Engineer: The target is a CBM-cenC domain-containing protein from the PVC group, possibly a single domain of it: MSPYLFNFSFFHTLHAQRFTLHVLLTAGFLLTATAAWAGSNLVVNGHFSDTNEFLHGWKYNYEDTGNELMAGNHGYVAVINEGSRRHVLSLKANKSLLWEVGQGVMVDSDPLPVTPGGRYTLTVSAKSTGPDCRILVEGYRWRPGVKPHANPKLKEVRKCYRFAQVYFGAEKAGTMGGITPAMGWSKASQTFPDIKMSKMAKTNFDKIQFLVVHIAAFNGTWKDPEWVYLYVDDVNLERINK

The starting minibinder is: MDDVDVFFDYVNFMTEKESESFLALLKENEGKFSESPFEPLKITFTTEKGKELTGRMTKYEAKELIEMAEDNIIEYRM

Here is the predicted structure of the unmutated complex.
């Protein structure tokens, strides 16, 4: 376990609040199952502006998931003011952490209920001081017999879809977002699913019961400073088919 | 690059034969996958057009990809 994960005791009280949130979100998940319309943002708190609850609508503490490699993630996630932007997501890393874990520092949106047959555009603004990013959408369905709820576990869901990442660079290269420090604040979008997907894959896509937006500070090249950051703002996921 | 995402992207475009071959490949290696991200297994898959896709995956990613390949096969056979 990285010693950096234990140096951020100031997040300790925020983590205790998550259990209360999880109970409340179960009821909210059921109420929002039918709310997706063309032109409305599916992401809750995509501007990170909710001051009543730290990262409302987003998961950042993975200690209770059974994935030990994610246990320290919460210590590197914050909401800050950066330059002229108020309330941006901040994912903090160093080279040792990104190299050793290979997963980076991340958040996931709470489940975003959807109905079959959708097409969507994900739009994100981001700035990097070092790390690259992995910013993508995953689609899941509940396994038979599982009642939908706000805190899906891996054994309760089946992945139907994971699309190519939002790209910030000039051209798609590999599977990373392609953001670099020289770019400053940048905006990028991706429309999915790809219209060239096979009919069978589109049928599997239409089985999705909820989407998750995944944001990670991951990989990249830098020499200094020791600590580096991915800043994220204005996360928008819109259903676009008529 | 040896990123597992190449498989998550390509599984959406696999033929029935590719889905069957990919599933067989992952099942063949199932006992070798680790839960540790420090010990991912390198998997190389050759498409029907002869392109080699290479990615490093752990047990969790392999399980997800197995299930997605199974879903492909089920839909092709319906």
């Amino acid at each position: 376990m990285s010693p950096y994960l234990f140096n951020f005791s100031f997040f300790h009280t925020l983590h205790a609040q998550r259990f209360t949130l999880h109970v409340l979100l179960t009821a909210g998940f059921l109420l929002t199952a039918t709310a997706a319309w063309a032109g409305s943002n599916l992401v809750v708190n995509g501007h990170f502006s909710d001051t009543n609850e730290f990262l409302h609508g987003w998961k950042y503490n993975y200690e209770d998931t059974g994935n030990e490699l994610m246990a320290g993630n919460h210590g590197y996630v914050a909401v800050i003011n950066e330059g002229s932007r108020r309330h941006v997501l901040s994912l903090k890393a160093n080279k040792s952490l990104l190299w050793e874990v290979g997963q980076g520092v991340m958040v996931d949106s709470d489940p975003l209920p959807v109905t079959p047959g959708g097409r969507y555009t994900l739009t994100v603004s981001a700035k990097s001081t070092g790390p690259d990013c992995r910013i993508l959408v995953e689609g899941y369905r509940w396994r038979p017999g599982v009642k939908p709820h706000a805190n899906p576990k891996l054994k309760e869901v089946r992945k139907c879809y994971r699309f190519a990442q939002v790209y910030f660079g000039a051209e798609k290269a590999g599977t990373m977002g392609g953001i670099t420090p020289a770019m400053g604040w940048s905006k990028a979008s991706q429309t999915f699913p790809d219209i060239k997907m096979s009919k069978m894959a589109k049928t599997n896509f239409d089985k999705i019961q909820f989407l998750v937006v995944h944001i990670a500070a991951f990989n990249g090249t830098w020499k200094d400073p020791e600590w580096v950051y991915l800043y994220v703002d204005d996360v928008n996921l819109e259903r676009i088919n008529k | 690059m040896d990123d597992v995402d190449v498989f998550f992207d390509y599984v959406n475009f696999m033929t029935e034969k590719e889905s069957e071959s990919f599933l067989a490949l992952l099942k063949e290696n199932e006992g070798k996958f680790s839960e540790s991200p420090f010990e991912p297994l390198k998997i190389t898959f050759t498409t029907e057009k002869g392109k080699e896709l290479t990615g490093r995956m752990t047990k969790y990613e392999a399980k997800e990809l197995i299930e997605m390949a199974e879903d492909n096969i089920i839909e092709y056979r319906m």

Analyst: Every structure and outcome here is a computer prediction of binding, not a measurement.

Engineer: What do the binder edits p.Pro37Tyr, p.Asp71Trp and p.Glu75Tyr do?

Analyst: They are predicted to impair binding severely, with no reliable placement for the binder. In the starting design, loop residue Pro37 rests on target Leu69. On helix 3, Asp71 forms salt bridges with target Arg141 and Arg158, and Glu75 with target Lys207. Aromatic rings cannot supply those charges, a plausible cause, though the edits are not separated.

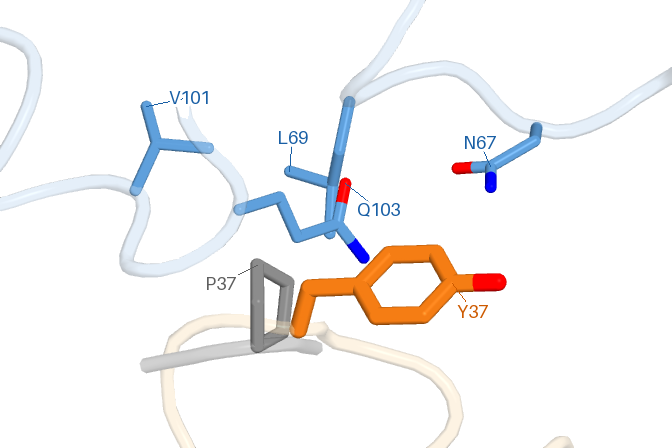
The p.Pro37Tyr site near target Leu69 and Val101, designs superimposed, with the old side chain gray, the new one orange and target residues blue. These views use one predicted model apiece and draw its polar contacts as dashes; the text counts only contacts that most of the models share.

Engineer: What about p.Val6Ile, p.Glu35Leu and p.Glu64Gln?

Analyst: The modelled interface deteriorates sharply, and the binder's position becomes uncertain. Val6 on helix 1 lay against target Thr175, loop residue Glu35 grazed target Leu69, and Glu64 on helix 3 paired with target Lys159. Glutamine gives up that charge pairing, but any of the edits could be responsible.

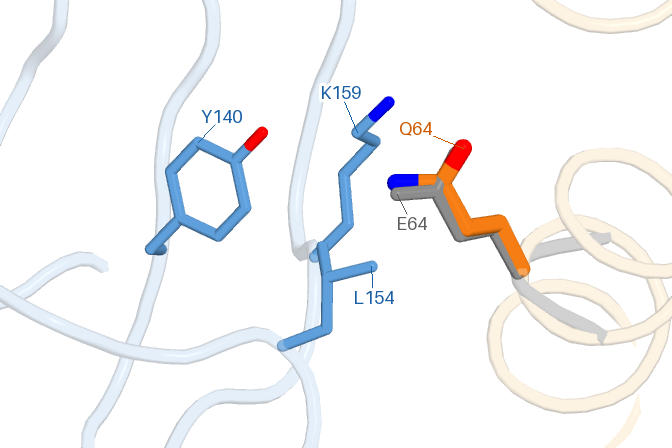
The p.Glu64Gln site near target Tyr140, Leu154 and Lys159, designs superimposed.

Engineer: And p.Pro40Arg alone, in a loop?

Analyst: That variant is predicted to bind far more weakly, in a different orientation. Pro40 had no lasting target contact. The arginine hydrogen-bonds to target Thr175 but sits near target Arg134, so repulsion between positive charges may count against this arrangement.

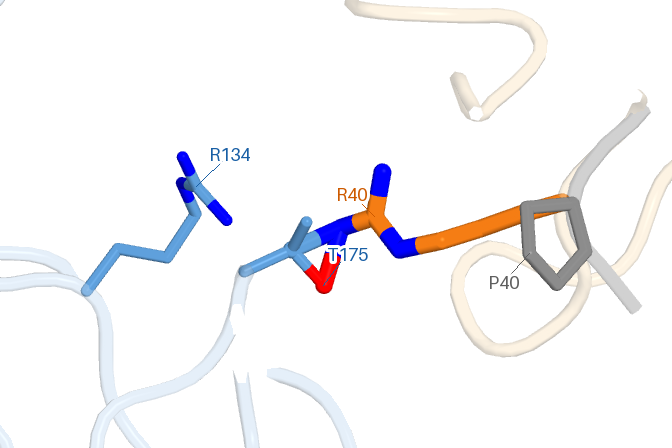
The p.Pro40Arg site with target Arg134 and Thr175, designs superimposed.

Engineer: How do p.Ser21Thr, p.Glu64Gln and p.Glu67Gly fare?

Analyst: They are predicted to destabilize the complex greatly, leaving no trustworthy structure. Ser21 on helix 2 made no regular contact, but Glu67 on helix 3 formed a salt bridge with target Arg143 and lay against target Arg158. Glycine removes that side chain and tends to loosen helices, which may matter alongside the lost charge at 64.

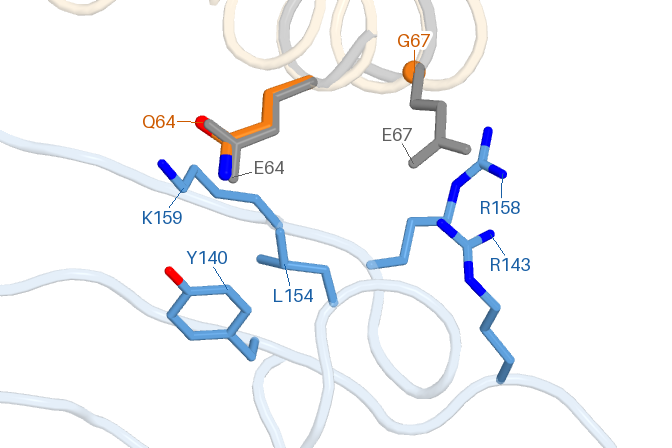
The p.Glu64Gln and p.Glu67Gly sites near target Arg143, Arg158 and Lys159, designs superimposed.

Engineer: What comes of p.Phe8Ile, p.Phe13Ala and p.Ser36Pro?

Analyst: Predicted binding weakens markedly, and the binder docks differently. On helix 1, Phe8 lay against target Lys159 and Arg162, and Phe13 against target Met197. Their smaller replacements meet target Phe163 and Met200 instead, while loop position 36 moves from the edge of target Leu69 to Asn219. Losing the rings may unseat the helix, though the proline could contribute.

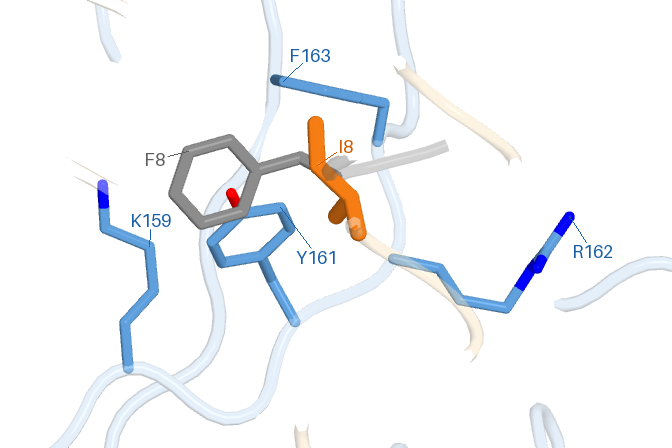
The p.Phe8Ile site with target Lys159, Tyr161, Arg162 and Phe163.

Engineer: Does p.Ile74Lys on helix 3 matter?

Analyst: Predicted binding is essentially unchanged. Neither side chain keeps in touch with the target, which probably explains why the charge is tolerated. The starting design remains the running best.

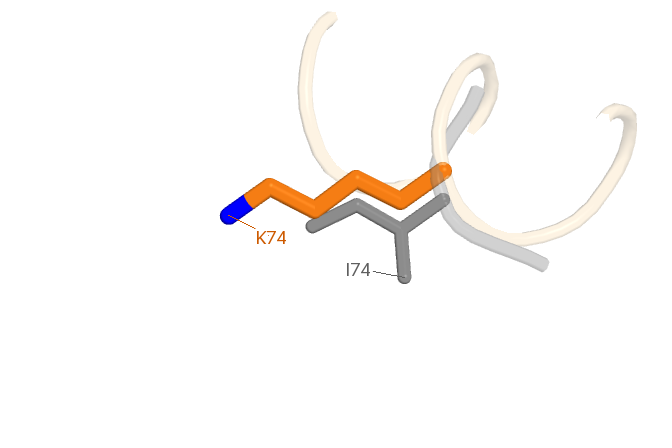
The p.Ile74Lys site, with no target residue close enough to draw.

Engineer: What about p.Glu75Trp next door?

Analyst: It is predicted to impair binding heavily, and the binder finds no dependable position. Glu75 lay along target Met200 and Thr203 while pairing with Lys207. As with the earlier tyrosine, a bulky neutral ring seems a poor substitute for a flexible acid, and this time the edit stands alone.

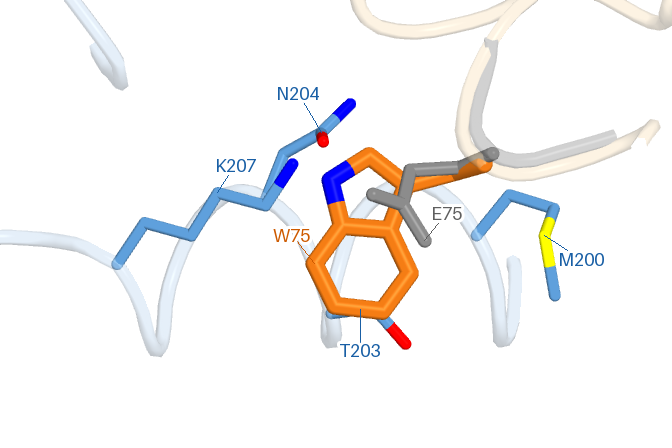
The p.Glu75Trp site near target Met200, Thr203 and Lys207, designs superimposed.

Engineer: What does the loop edit p.Thr58Ile do?

Analyst: The modelled interface improves, making this the running best. Neither residue contacts the target consistently. Elsewhere, binder Glu67 gains a salt bridge with target Arg158, and binder Glu75 loses its packing against target Met200. The effect is presumably indirect, and the contacts at 58 do not explain it.

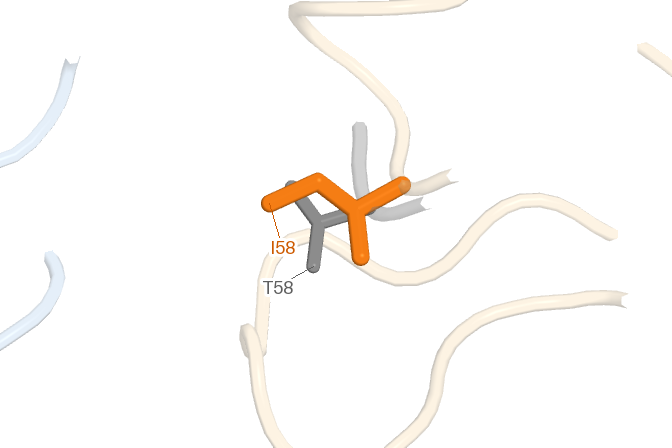
The p.Thr58Ile site, with no target residue close enough to draw.

Engineer: On that design, what about p.Phe13Lys, p.Glu35Val and p.Phe38Tyr?

Analyst: Predicted binding holds about level, so they are not kept. Lys13 gives up the phenylalanine's contacts with target Asp194, Lys196 and Met197, and Val35 only brushes target Thr65. In the same loop, Phe38 covered target Trp99 through Gly102, whereas Tyr38 meets Leu69 and Val101. Binder Asp9 also gains a salt bridge with target Arg162, so gains may offset losses.

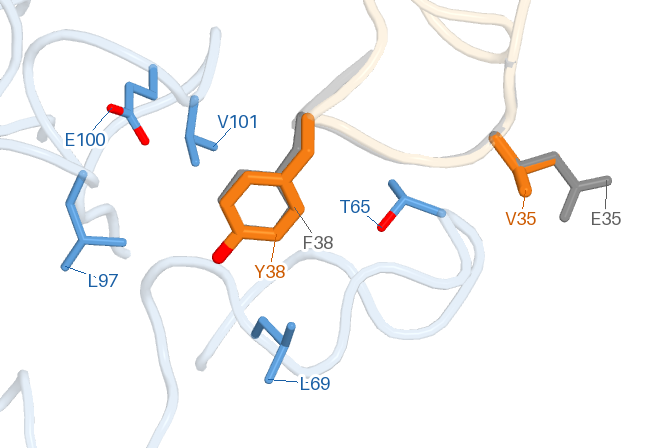
The p.Phe38Tyr and p.Glu35Val sites near target Thr65, Leu69 and Val101, designs superimposed.

Engineer: And p.Pro40Arg, p.Glu61Gln and p.Glu64Gln together?

Analyst: This design is predicted to bind more tightly and becomes the running best. Arg40 now hydrogen-bonds to the backbone of target Val101. Gln64 replaces the salt bridge to target Lys159 with a hydrogen bond, and position 61 on helix 3 still just skims target Gln103. No single edit can take the credit. Arg40 and Gln64 both appeared in much poorer variants, so their effects seem to depend on the surrounding sequence.

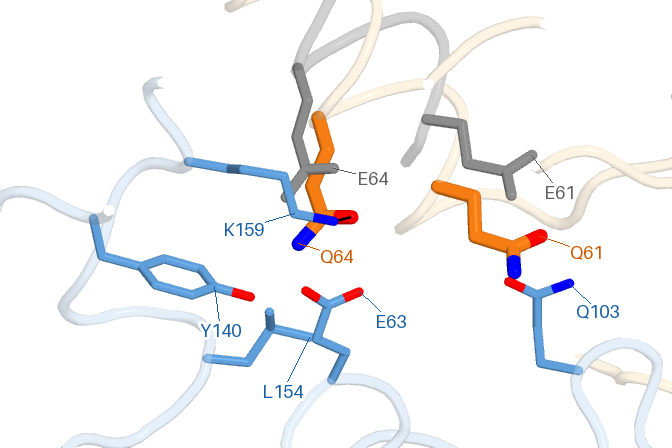
The p.Glu64Gln and p.Glu61Gln sites with target Gln103, Leu154 and Lys159.

Engineer: What follows from p.Gln64His, p.Asn72Ile and p.Glu75Asp, all on helix 3?

Analyst: The modelled interface deteriorates substantially. His64 touches target Lys159 without the hydrogen bond, and Ile72 stays against target Met200 but loses asparagine's hydrogen bond to target Asn204. Asp75 retains the glutamate's contacts, including target Lys207. The missing hydrogen bonds are the likelier explanation, since packing alone leaves polar partners unsatisfied.

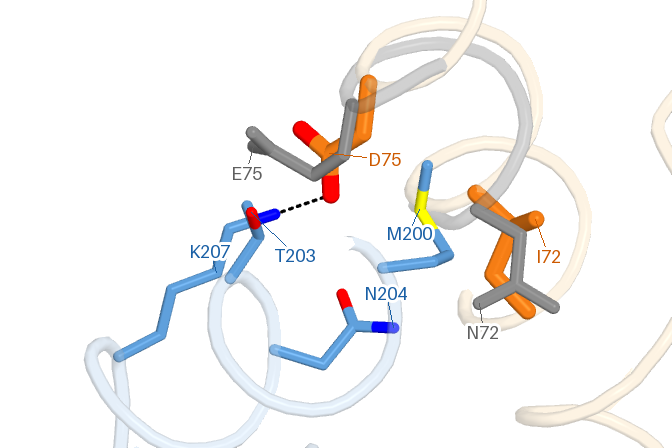
The p.Glu75Asp and p.Asn72Ile sites with target Met200, Asn204 and Lys207.

Engineer: How does p.Asn12Tyr on helix 1 turn out?

Analyst: It is predicted to destabilize the complex severely, with no credible docking. Asn12 fitted against target Tyr161, and a much larger ring may not have room there.

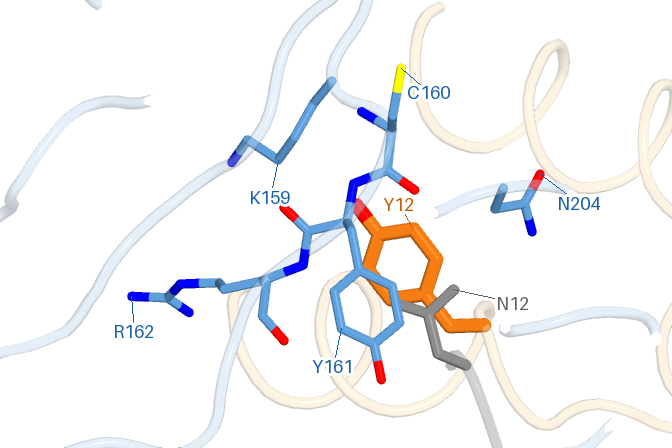
The p.Asn12Tyr site with target Lys159, Tyr161 and Arg162.

Engineer: What about p.Glu39Lys, p.Asn72Asp and p.Tyr76Ala?

Analyst: They are predicted to strengthen binding, and all carry forward into the running best. Asp72 keeps the hydrogen bond to target Asn204 and the packing on Met200, and adds contact with Ala201. Ala76 on helix 3 still reaches target Met200, so a ring seems unnecessary there. Loop position 39 stays clear of the target. Elsewhere, binder Asn12 gains a backbone-to-backbone hydrogen bond with target Ser198, while binder Met68 loses contact with target Tyr161. Which edit helps is unresolved.

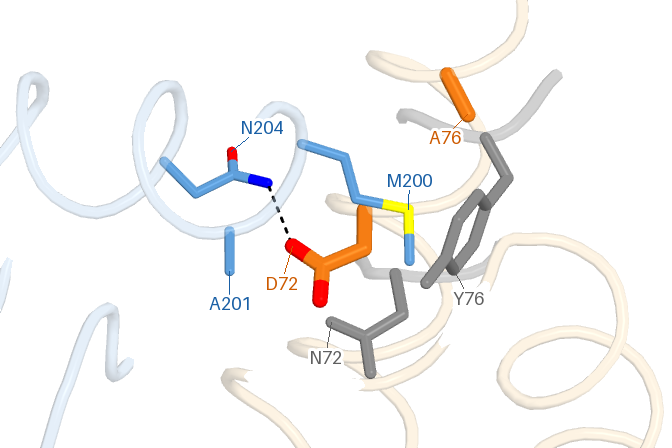
The p.Asn72Asp and p.Tyr76Ala sites with target Met200, Ala201 and Asn204.

Engineer: What do p.Phe8Tyr, p.Met14Asn and p.Glu35Gly do?

Analyst: Predicted binding weakens drastically, and no convincing complex emerges. Loop residue Met14 only grazed target Ser198 and Met200, and Glu35 had no stable contact. Phe8 lay against target Lys159 and Arg162, where an added hydroxyl might fit badly, but the other edits could also disturb the binder's loops.

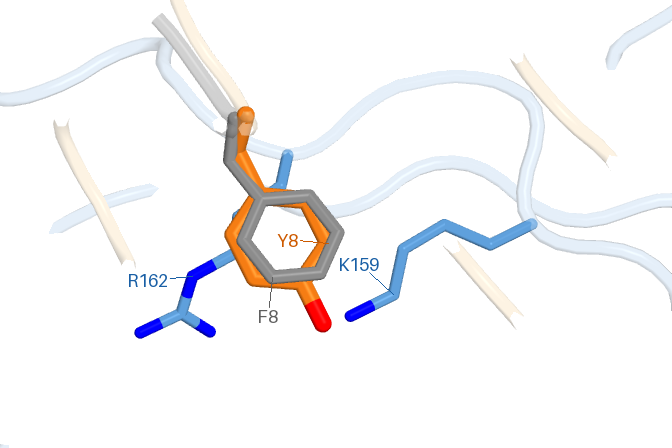
The p.Phe8Tyr site near target Lys159 and Arg162, designs superimposed.

Engineer: And p.Asp5Phe, p.Gln64Glu and p.Asp72Val?

Analyst: The variant is predicted to bind much more weakly, in another orientation. Asp5 on helix 1 formed salt bridges with target Arg134 and Arg162, whereas phenylalanine merely leans on Arg162. Val72 loses the hydrogen bond to target Asn204. Glu64 pairs with target Lys159 and Arg162 but approaches the like-charged Glu138. Earlier running bests carried Glu64, so I suspect the other edits more.

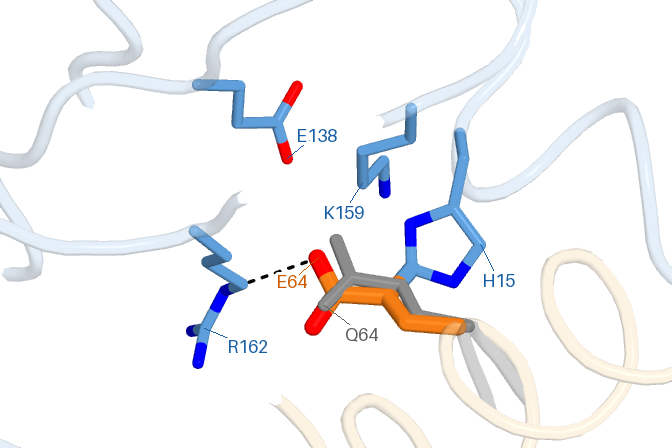
The p.Gln64Glu site with target Glu138, Lys159 and Arg162, designs superimposed.

Engineer: What does p.Phe8Ile do by itself?

Analyst: The modelled interface deteriorates greatly, with no reliable binding position. Phenylalanine's flat ring probably suits the long side chains of target Lys159 and Arg162 in a way branched isoleucine cannot. Given the round with tyrosine, even similar residues may fit poorly.

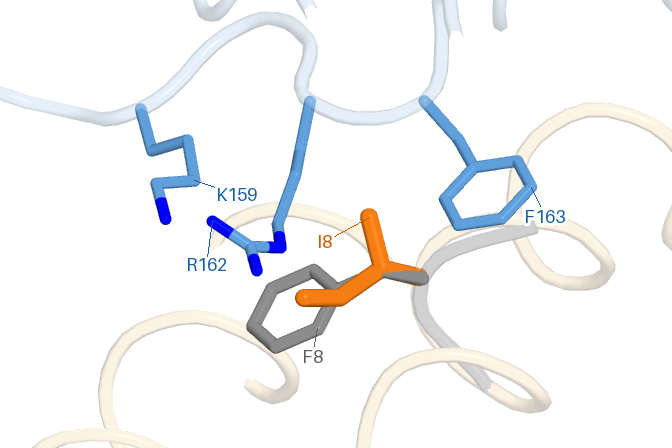
The p.Phe8Ile site near target Lys159, Arg162 and Phe163, designs superimposed.

Engineer: And p.Phe13Glu?

Analyst: It is predicted to impair binding strongly. Phe13's contacts with target Asp194, Lys196 and Met197 vanish, and binder Asp5, Asp9 and Asn12 lose their packing against target Arg162, Phe163 and Met197, respectively. Lysine was tolerated here alongside other edits, so the missing ring may not be the whole cause. A negative charge near target Asp194 could add to the cost.

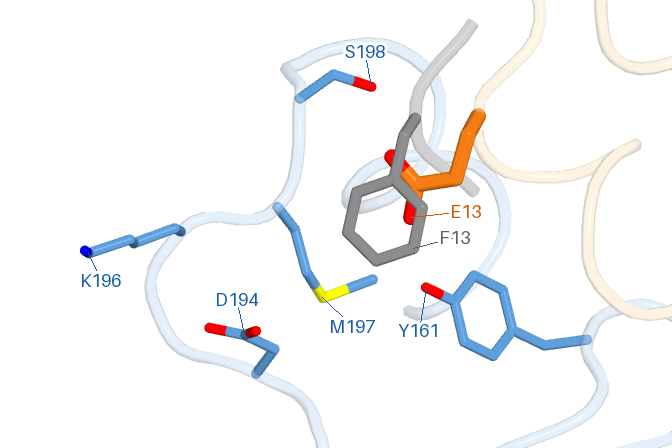
The p.Phe13Glu site with target Asp194, Lys196 and Met197.

Engineer: What about p.Asp9Leu, p.Met14Gln and p.Phe38Ala?

Analyst: Together they are predicted to destabilize the complex badly, leaving its structure uncertain. Asp9 on helix 1 touched target Phe163 and paired with Lys172, Phe38 rested on target Glu100, and Met14 was peripheral. Losing the charge, the ring or both could account for it.

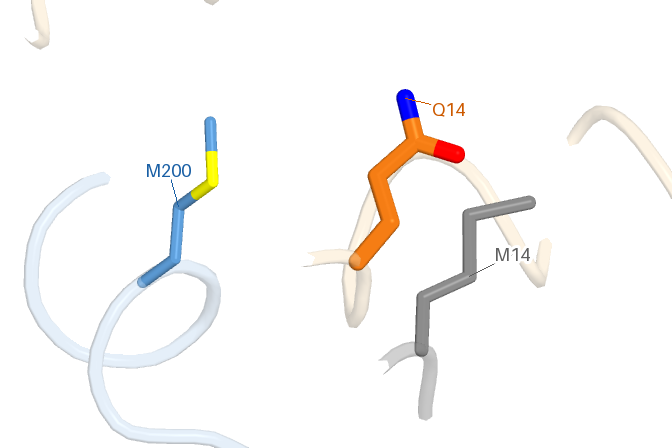
The p.Met14Gln site with target Met200.

Engineer: Which design is best overall?

Analyst: The one carrying p.Glu39Lys, p.Pro40Arg, p.Thr58Ile, p.Glu61Gln, p.Glu64Gln, p.Asn72Asp and p.Tyr76Ala. It is predicted to bind far more tightly than the start, with a confidently modelled interface. Its sequence is: MDDVDVFFDYVNFMTEKESESFLALLKENEGKFSESPFKRLKITFTTEKGKELTGRMIKYQAKQLIEMAEDDIIEARM

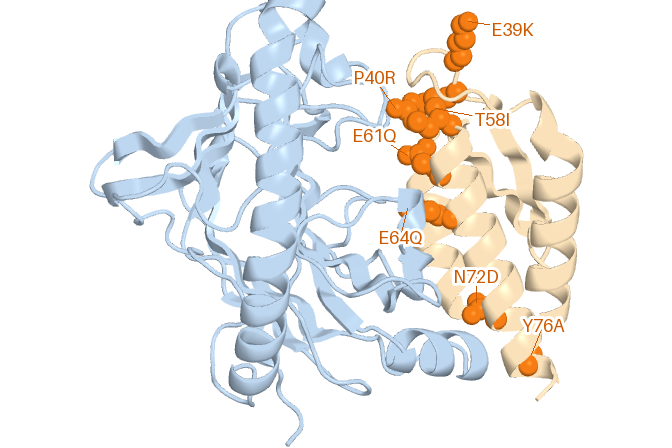
The whole final complex, with the target pale blue, the binder pale orange and side chains that differ from the start as orange spheres.

Engineer: What does this target want from a binder?

Analyst: The predictions favor acids on helices 1 and 3 facing the target's many positive side chains. Binder Asp3 and Asp5 pair with target Arg134, Asp5 also with Arg162, and Asp9 with Lys172. Binder Glu67 and Asp71 engage target Arg141, Arg143 and Arg158 between them, and Glu75 meets Lys207.

They also favor phenylalanine at binder position 8, against target Lys159 and Arg162, and a compact residue at 12, beside target Tyr161. Binder Phe13 and Phe38 add packing, though lysine and tyrosine were tolerated there in one combination. Hydrogen-bonding side chains suit 64 and 72, facing target Lys159 and Asn204, and alanine suffices at 76. Arg40 reaches the backbone of target Val101, but was favorable only in company with other changes.

On these predictions, avoid isoleucine at 8, tyrosine at 12, glutamate at 13 and tryptophan at 75, each very costly alone. Trading the interface acids for hydrophobic residues also looks unfavorable, though most of that evidence comes from combined edits.